Student: The target is a DUF1643 domain-containing protein from Bacillaceae.

Target sequence: MASKPKSLQYYRIVNDDSINNYRYLLSFKSRNNPISESVSIILMNPSKAGLYNNVEKVDRTIGKVLCWCNSNGYNKVDILNLFPYREPDPENLIKLKSNILMGDYQKCNQIIKDTCDTVDKIIIAWGNCEGIVPSIVQERVEYIFSLLDINKVFHVGEKTETGNPRHGRMWNGNPTLNKW

Starting minibinder: MTKEIIEELREIQRGVANALFELVLLEEALKEEGASSEAKSEAESIRKELRKIYNALKKILDELRREAAQ

Computed backbone of the complex, before any changes:
Amino acid sequence: MASKPKSLQYYRIVNDDSINNYRYLLSFKSRNNPISESVSIILMNPSKAGLYNNVEKVDRTIGKVLCWCNSNGYNKVDILNLFPYREPDPENLIKLKSNILMGDYQKCNQIIKDTCDTVDKIIIAWGNCEGIVPSIVQERVEYIFSLLDINKVFHVGEKTETGNPRHGRMWNGNPTLNKW
Amino acid sequence: MTKEIIEELREIQRGVANALFELVLLEEALKEEGASSEAKSEAESIRKELRKIYNALKKILDELRREAAQ
């Protein structure tokens, strides 16, 4: 048997709330550490990771996020997104009509609020949001911050040069958790 | 009582933030559908006015939180 990716040796998918090209929530639970802290992580938009016909798949982005979470002792990891539309390539993302980005808008917002309310730490990790109109990003981020308890908000590593939280795909070498 | 006022103002601010996001999506949809210059300009103007209201709410909330922490 080919070995599982390291992240899937650490975690299993316990919830994949997705439909068509949208994913609203992807939740992982540690295989090895049943008593520890939970964390919510907000990325830009979904990657290819998910549960497909009961087969667990991860990609480079989710793999790096989960490996970081495992190194830092998180038992449950909830992956959320500013925009629920699954498109990893910014060249394809910018071609979409802007209203397609949100899918079921009310559902997306409610899941973010409800999930983040259950944890003590929310890690923002959406990067510079390449491929999305900057004014859309600005207003989405402002609205998302209005849903969150700012005292629970952290980022990993250093901010980007433009002042954004570093995207989870860049979490190399176990960077530190910093208060936002 | 101050805590309740802060919570109510936060809910109002959240509603304005939601409106700002929905308006920016509308602005882009107007561009994508080839709406008139007048429609696009008016939508942008409305969003800018709501942004001023949002900023005013933030200023009030920041002041009230500062006073409550004393």

Tutor: All structures and binding effects here come from computation, not measurement.

Student: The first trial is E32W+R51K. Binder E32 lies against target K97 and hydrogen-bonds to S98, while binder R51 forms salt bridges with E139 and E142. What happens?

Tutor: Predicted affinity is about the same, so the starting design remains the current lead. Tryptophan keeps only the K97 contact, and lysine only the E139 bridge. The lost bonds seem dispensable here.

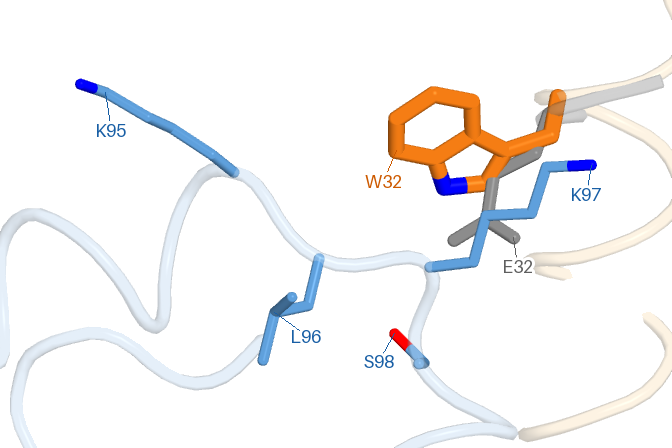
E32W near target K97 and S98, with the old side chain gray, the new one orange and target residues blue. In every panel, a dashed line is a polar contact in that particular model; a bond that most other predictions lack is treated as absent in the text.

Student: What about E28V+R51W? Binder E28 rests on target V133 and I136, and R51 pairs with the glutamates.

Tutor: Predicted affinity is far lower, and no reliable binding pose emerges. Unlike lysine, tryptophan cannot form salt bridges, which may matter, though E28V could also be responsible.

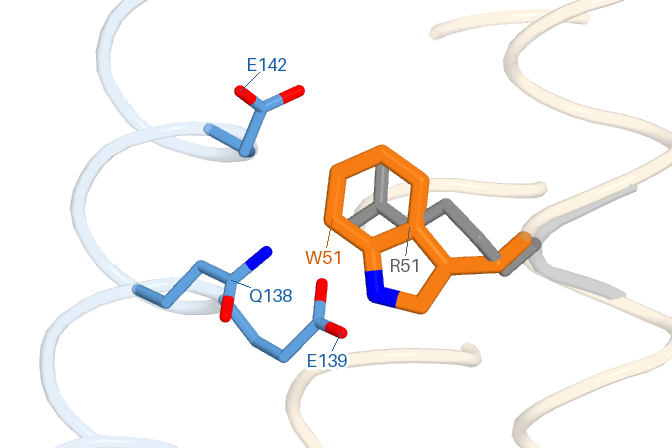
R51W overlaid on the earlier pose, near target Q138, E139 and E142.

Student: Next is E22K+E28N+E32Y+R51Y. Binder E22 touches target Y105, and the others meet V133, I136, K97, S98 and the glutamates.

Tutor: This gives much lower predicted affinity, with the binder's placement uncertain. Position 51 again loses its charge, but position 28 changes again too, so the cause stays open.

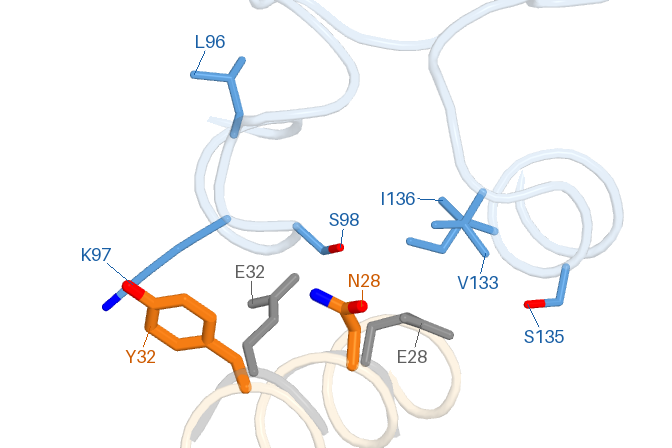
E28N and E32Y overlaid on the earlier pose, near target K97, S98, V133 and I136.

Student: And R14E+A17L? Binder R14 lies along target S146 and L147, bonding to the S146 backbone, and A17 sits against Y143.

Tutor: Predicted affinity is lower. Binder E14 retains only L147, and R10 loses its hydrogen bond to the target's L148 backbone. The leucine reaches E142 as well as Y143, but its bulk may shift the helix, or the charge reversal may hurt.

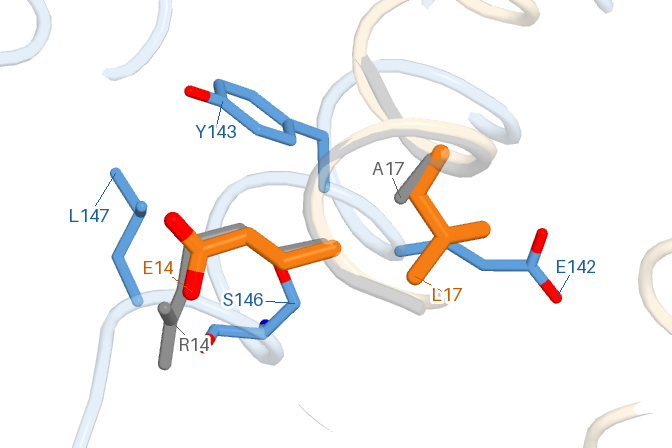
R14E and A17L beside target E142, Y143, S146 and L147.

Student: E22G+E33I replaces the binder glutamates that touch target Y105 and pair with K97, respectively. How does it fare?

Tutor: It has lower predicted affinity. Neither replacement keeps a lasting contact with the target. Those losses could explain it, as could glycine's tendency to loosen a helix.

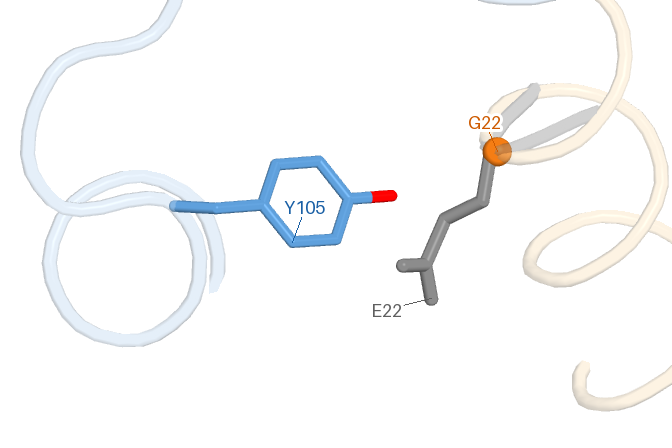
E22G beside target Y105.

Student: Then comes N18G+Y54L. Binder N18 hydrogen-bonds to target Y105 and contacts Y143, while Y54 only grazes E142.

Tutor: Predicted affinity is essentially unchanged, and the current lead stays. Glycine just brushes the target tyrosines, and binder R14 loses its S146 hydrogen bond. In possible compensation, L54 settles against target E142, and binder K58 forms a salt bridge with it.

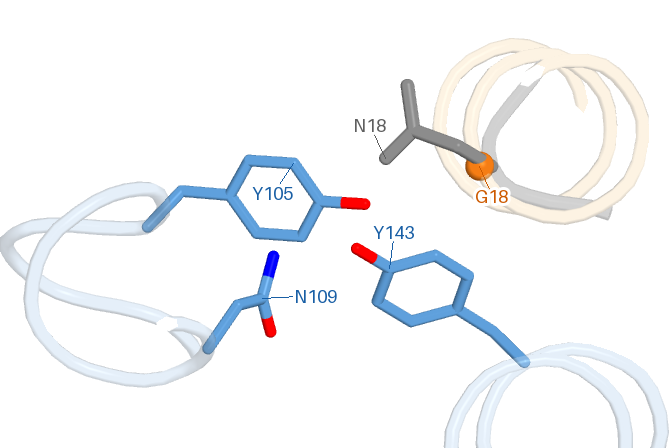
N18G near target Y105, N109 and Y143.

Student: What of F21V+E22D+R47Y+R51A? Binder F21 nestles among target F83, M102, Y105, E139 and R140. E22 touches Y105, and both arginines pair with E139, R51 also with E142.

Tutor: Predicted affinity is much lower, with no dependable pose. Valine probably cannot fill the ring's space, and the acidic patch loses both arginines, but these effects cannot be separated.

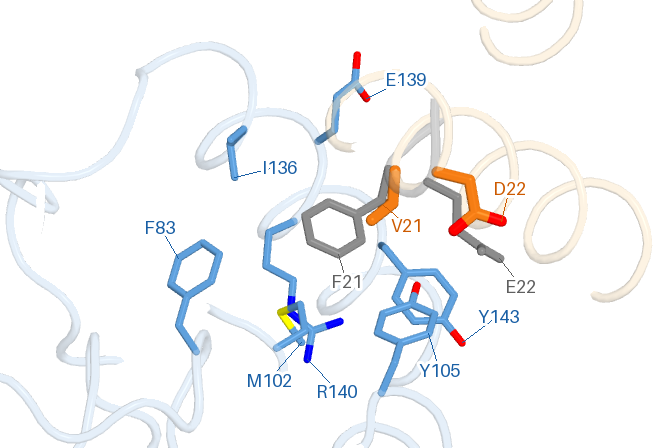
F21V and E22D overlaid on the earlier pose, near target F83, M102, Y105 and R140.

Student: Now N18H+F21L+E22Y+L25I. The first three binder residues all contact target Y105, and L25 leans on S98 and I136.

Tutor: The result is far lower predicted affinity. Binder Y22 adds target M102 and I25 adds N99, but L21 no longer reaches F83, and H18 loses the hydrogen bond and Y143. Binder R10 and E32 also lose their bonds to the target backbone. Leucine may fill the pocket poorly, though it is not tested alone.

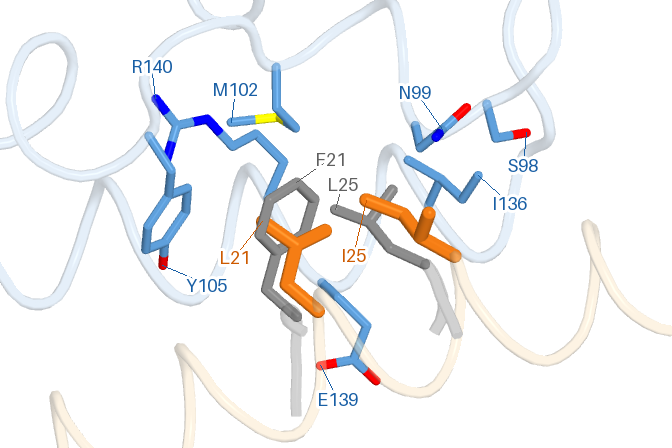
F21L and L25I among target S98, N99, M102, Y105 and I136.

Student: How about R14N+E32R? These binder positions meet target S146 and L147 at one end of the site, K97 and S98 at the other.

Tutor: Predicted affinity is far lower, and the model cannot place the binder reliably. Arginine might repel target K97, and asparagine is a poor helix former, so both are suspects.

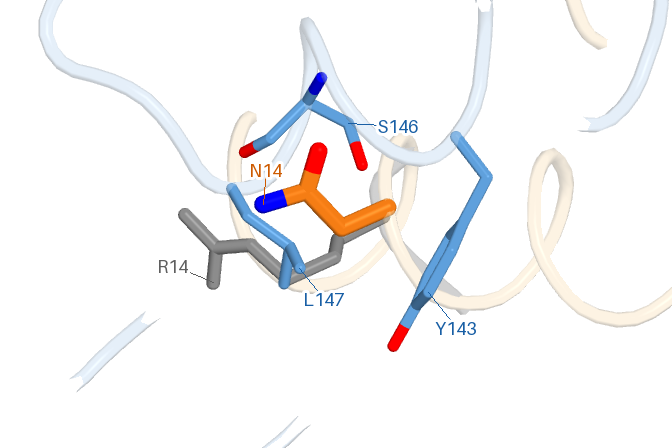
R14N overlaid on the earlier pose, near target Y143, S146 and L147.

Student: R14H+F21Y changes the binder arginine by target S146 and the ring by F83 and M102. What follows?

Tutor: Much lower predicted affinity, without a trustworthy pose. Tyrosine adds only a hydroxyl, but burying one without a partner is costly. That may apply here, although the histidine could contribute.

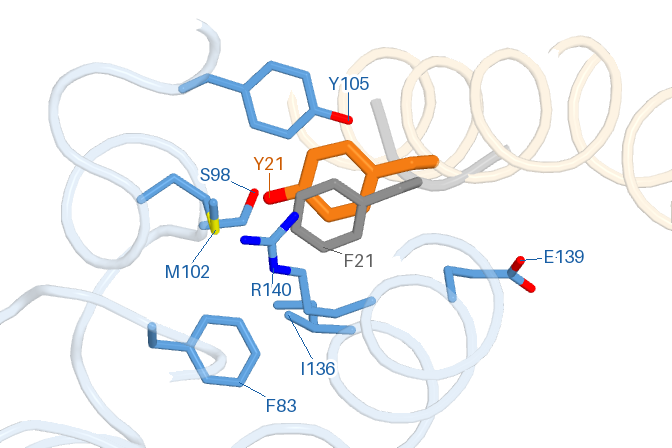
F21Y among target F83, M102, Y105 and R140.

Student: Next, A17E+F21L+V24A+L25A. Binder A17 meets target Y143, F21 occupies its pocket, V24 touches S135, I136 and E139, and L25 touches S98 and I136.

Tutor: Here predicted affinity is far lower, and no convincing pose appears. Shrinking these hydrophobic side chains together probably hollows out the interface, while the new glutamate brings negative charge near target E142.

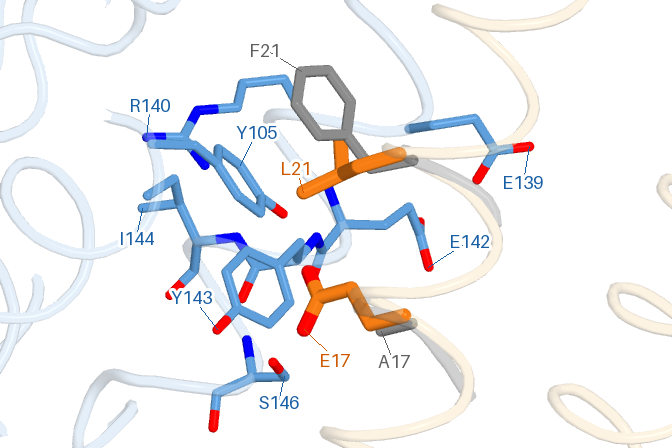
F21L and A17E overlaid on the earlier pose, near target Y105, E142 and Y143.

Student: And L20A+E32R? Binder L20 skims target E139, while E32 engages K97 and S98.

Tutor: Predicted affinity is lower. A20 still skims E139, and R32 touches K97 without bonding to S98. Binder R47, R51 and Y54 gain contacts with the target glutamates, while R14 loses its S146 bond. Since tryptophan also gave up the S98 bonds with no overall cost, repulsion from K97 is the likelier explanation.

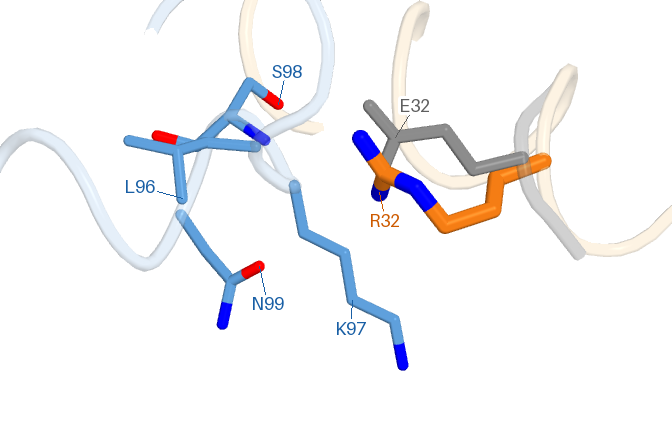
E32R near target K97 and S98.

Student: What about N18G+E44H? Binder N18 contacts target Y105 and Y143, and E44 has no regular partner on the target.

Tutor: Predicted affinity is higher, and this becomes the current lead. Glycine only brushes the tyrosines, histidine makes no lasting contact, and binder R10 loses its bond to target L148. The contacts don't explain the gain, and N18G gave no net gain alongside Y54L.

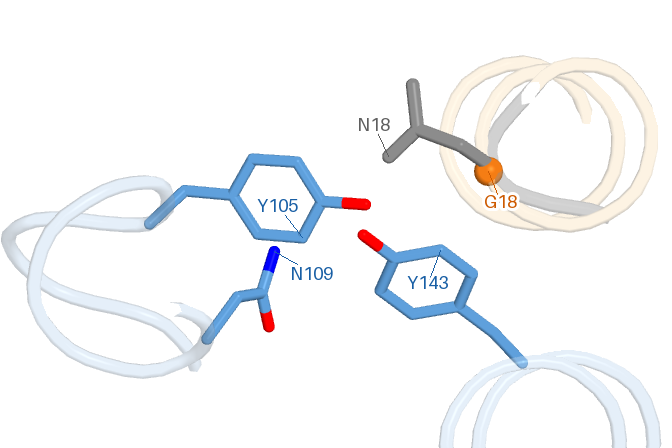
N18G beside target Y105, N109 and Y143.

Student: On that design comes Q13Y+R14V+I53S+A56S. Only binder R14 steadily contacts the target, at S146 and L147.

Tutor: This has higher predicted affinity and takes over as the current lead. Binder Y13 and V14 both rest against target S146, and F21 now reaches Y143. The serines make no steady contact. Added packing may outweigh the lost hydrogen bond, so arginine is not essential at 14, but no single mutation earns the credit.

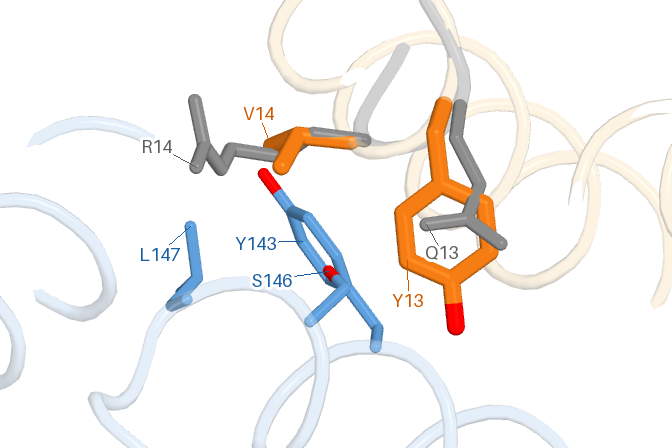
R14V and Q13Y near target Y143, S146 and L147.

Student: Building on that, L20A+V24A? Binder L20 grazes target E139, and V24 touches S135, I136 and E139.

Tutor: Predicted affinity is higher, so both mutations join the current lead. A20 still grazes E139, and A24 keeps I136 and E139. Binder Y13 gains a hydrogen bond to target E142, R51 gains one to Q138, and R47 presses against E139, though E33 loses its K97 bridge. Smaller side chains may let the helices settle closer. Both mutations appeared earlier in variants with lower predicted affinity, so context seems to matter.

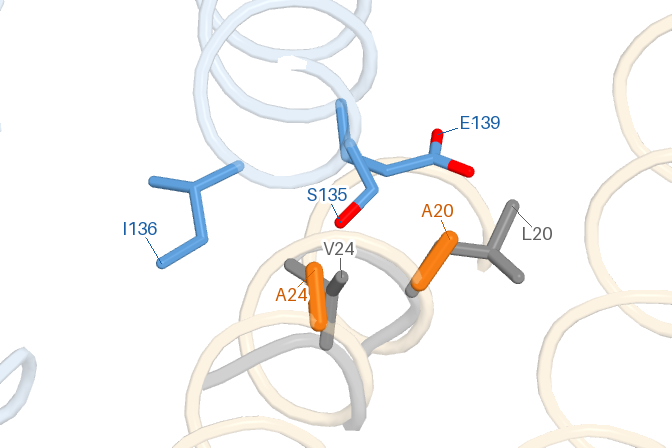
V24A and L20A near target S135, I136 and E139.

Student: Which design is best overall?

Tutor: The one carrying Q13Y+R14V+N18G+L20A+V24A+E44H+I53S+A56S. Its predicted affinity is far higher than the starting design's, and its interface is modelled with confidence.

Final sequence: MTKEIIEELREIYVGVAGAAFELALLEEALKEEGASSEAKSEAHSIRKELRKSYNSLKKILDELRREAAQ

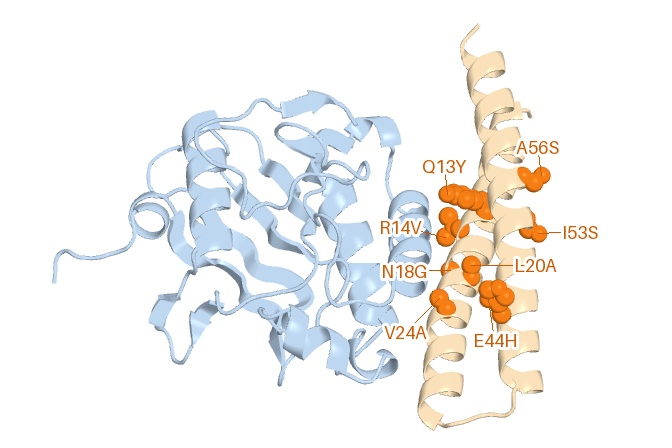
The final complex, with the target pale blue, the binder pale orange and side chains that differ from the start as orange spheres.

Student: So what does this target want from a binder?

Tutor: The predictions favor phenylalanine at binder position 21, among target F83, M102, Y105, I136, R140 and Y143. Every variant replacing it has far lower predicted affinity, though each carries other mutations too. Around it, they favor small residues at 17, 18, 20 and 24, with L25 and E28 covering target I136 and E22 against Y105.

On the binder's second helix, they favor positive charges at 47, 51 and 58, facing target E139 and E142. At the ends of the site, binder Y13 with V14 suits target S146, and E32 suits K97 and S98.

With the same caution about combined mutations, they argue against arginine beside target K97, an uncharged residue at binder position 51, and shrinking F21 and L25 together.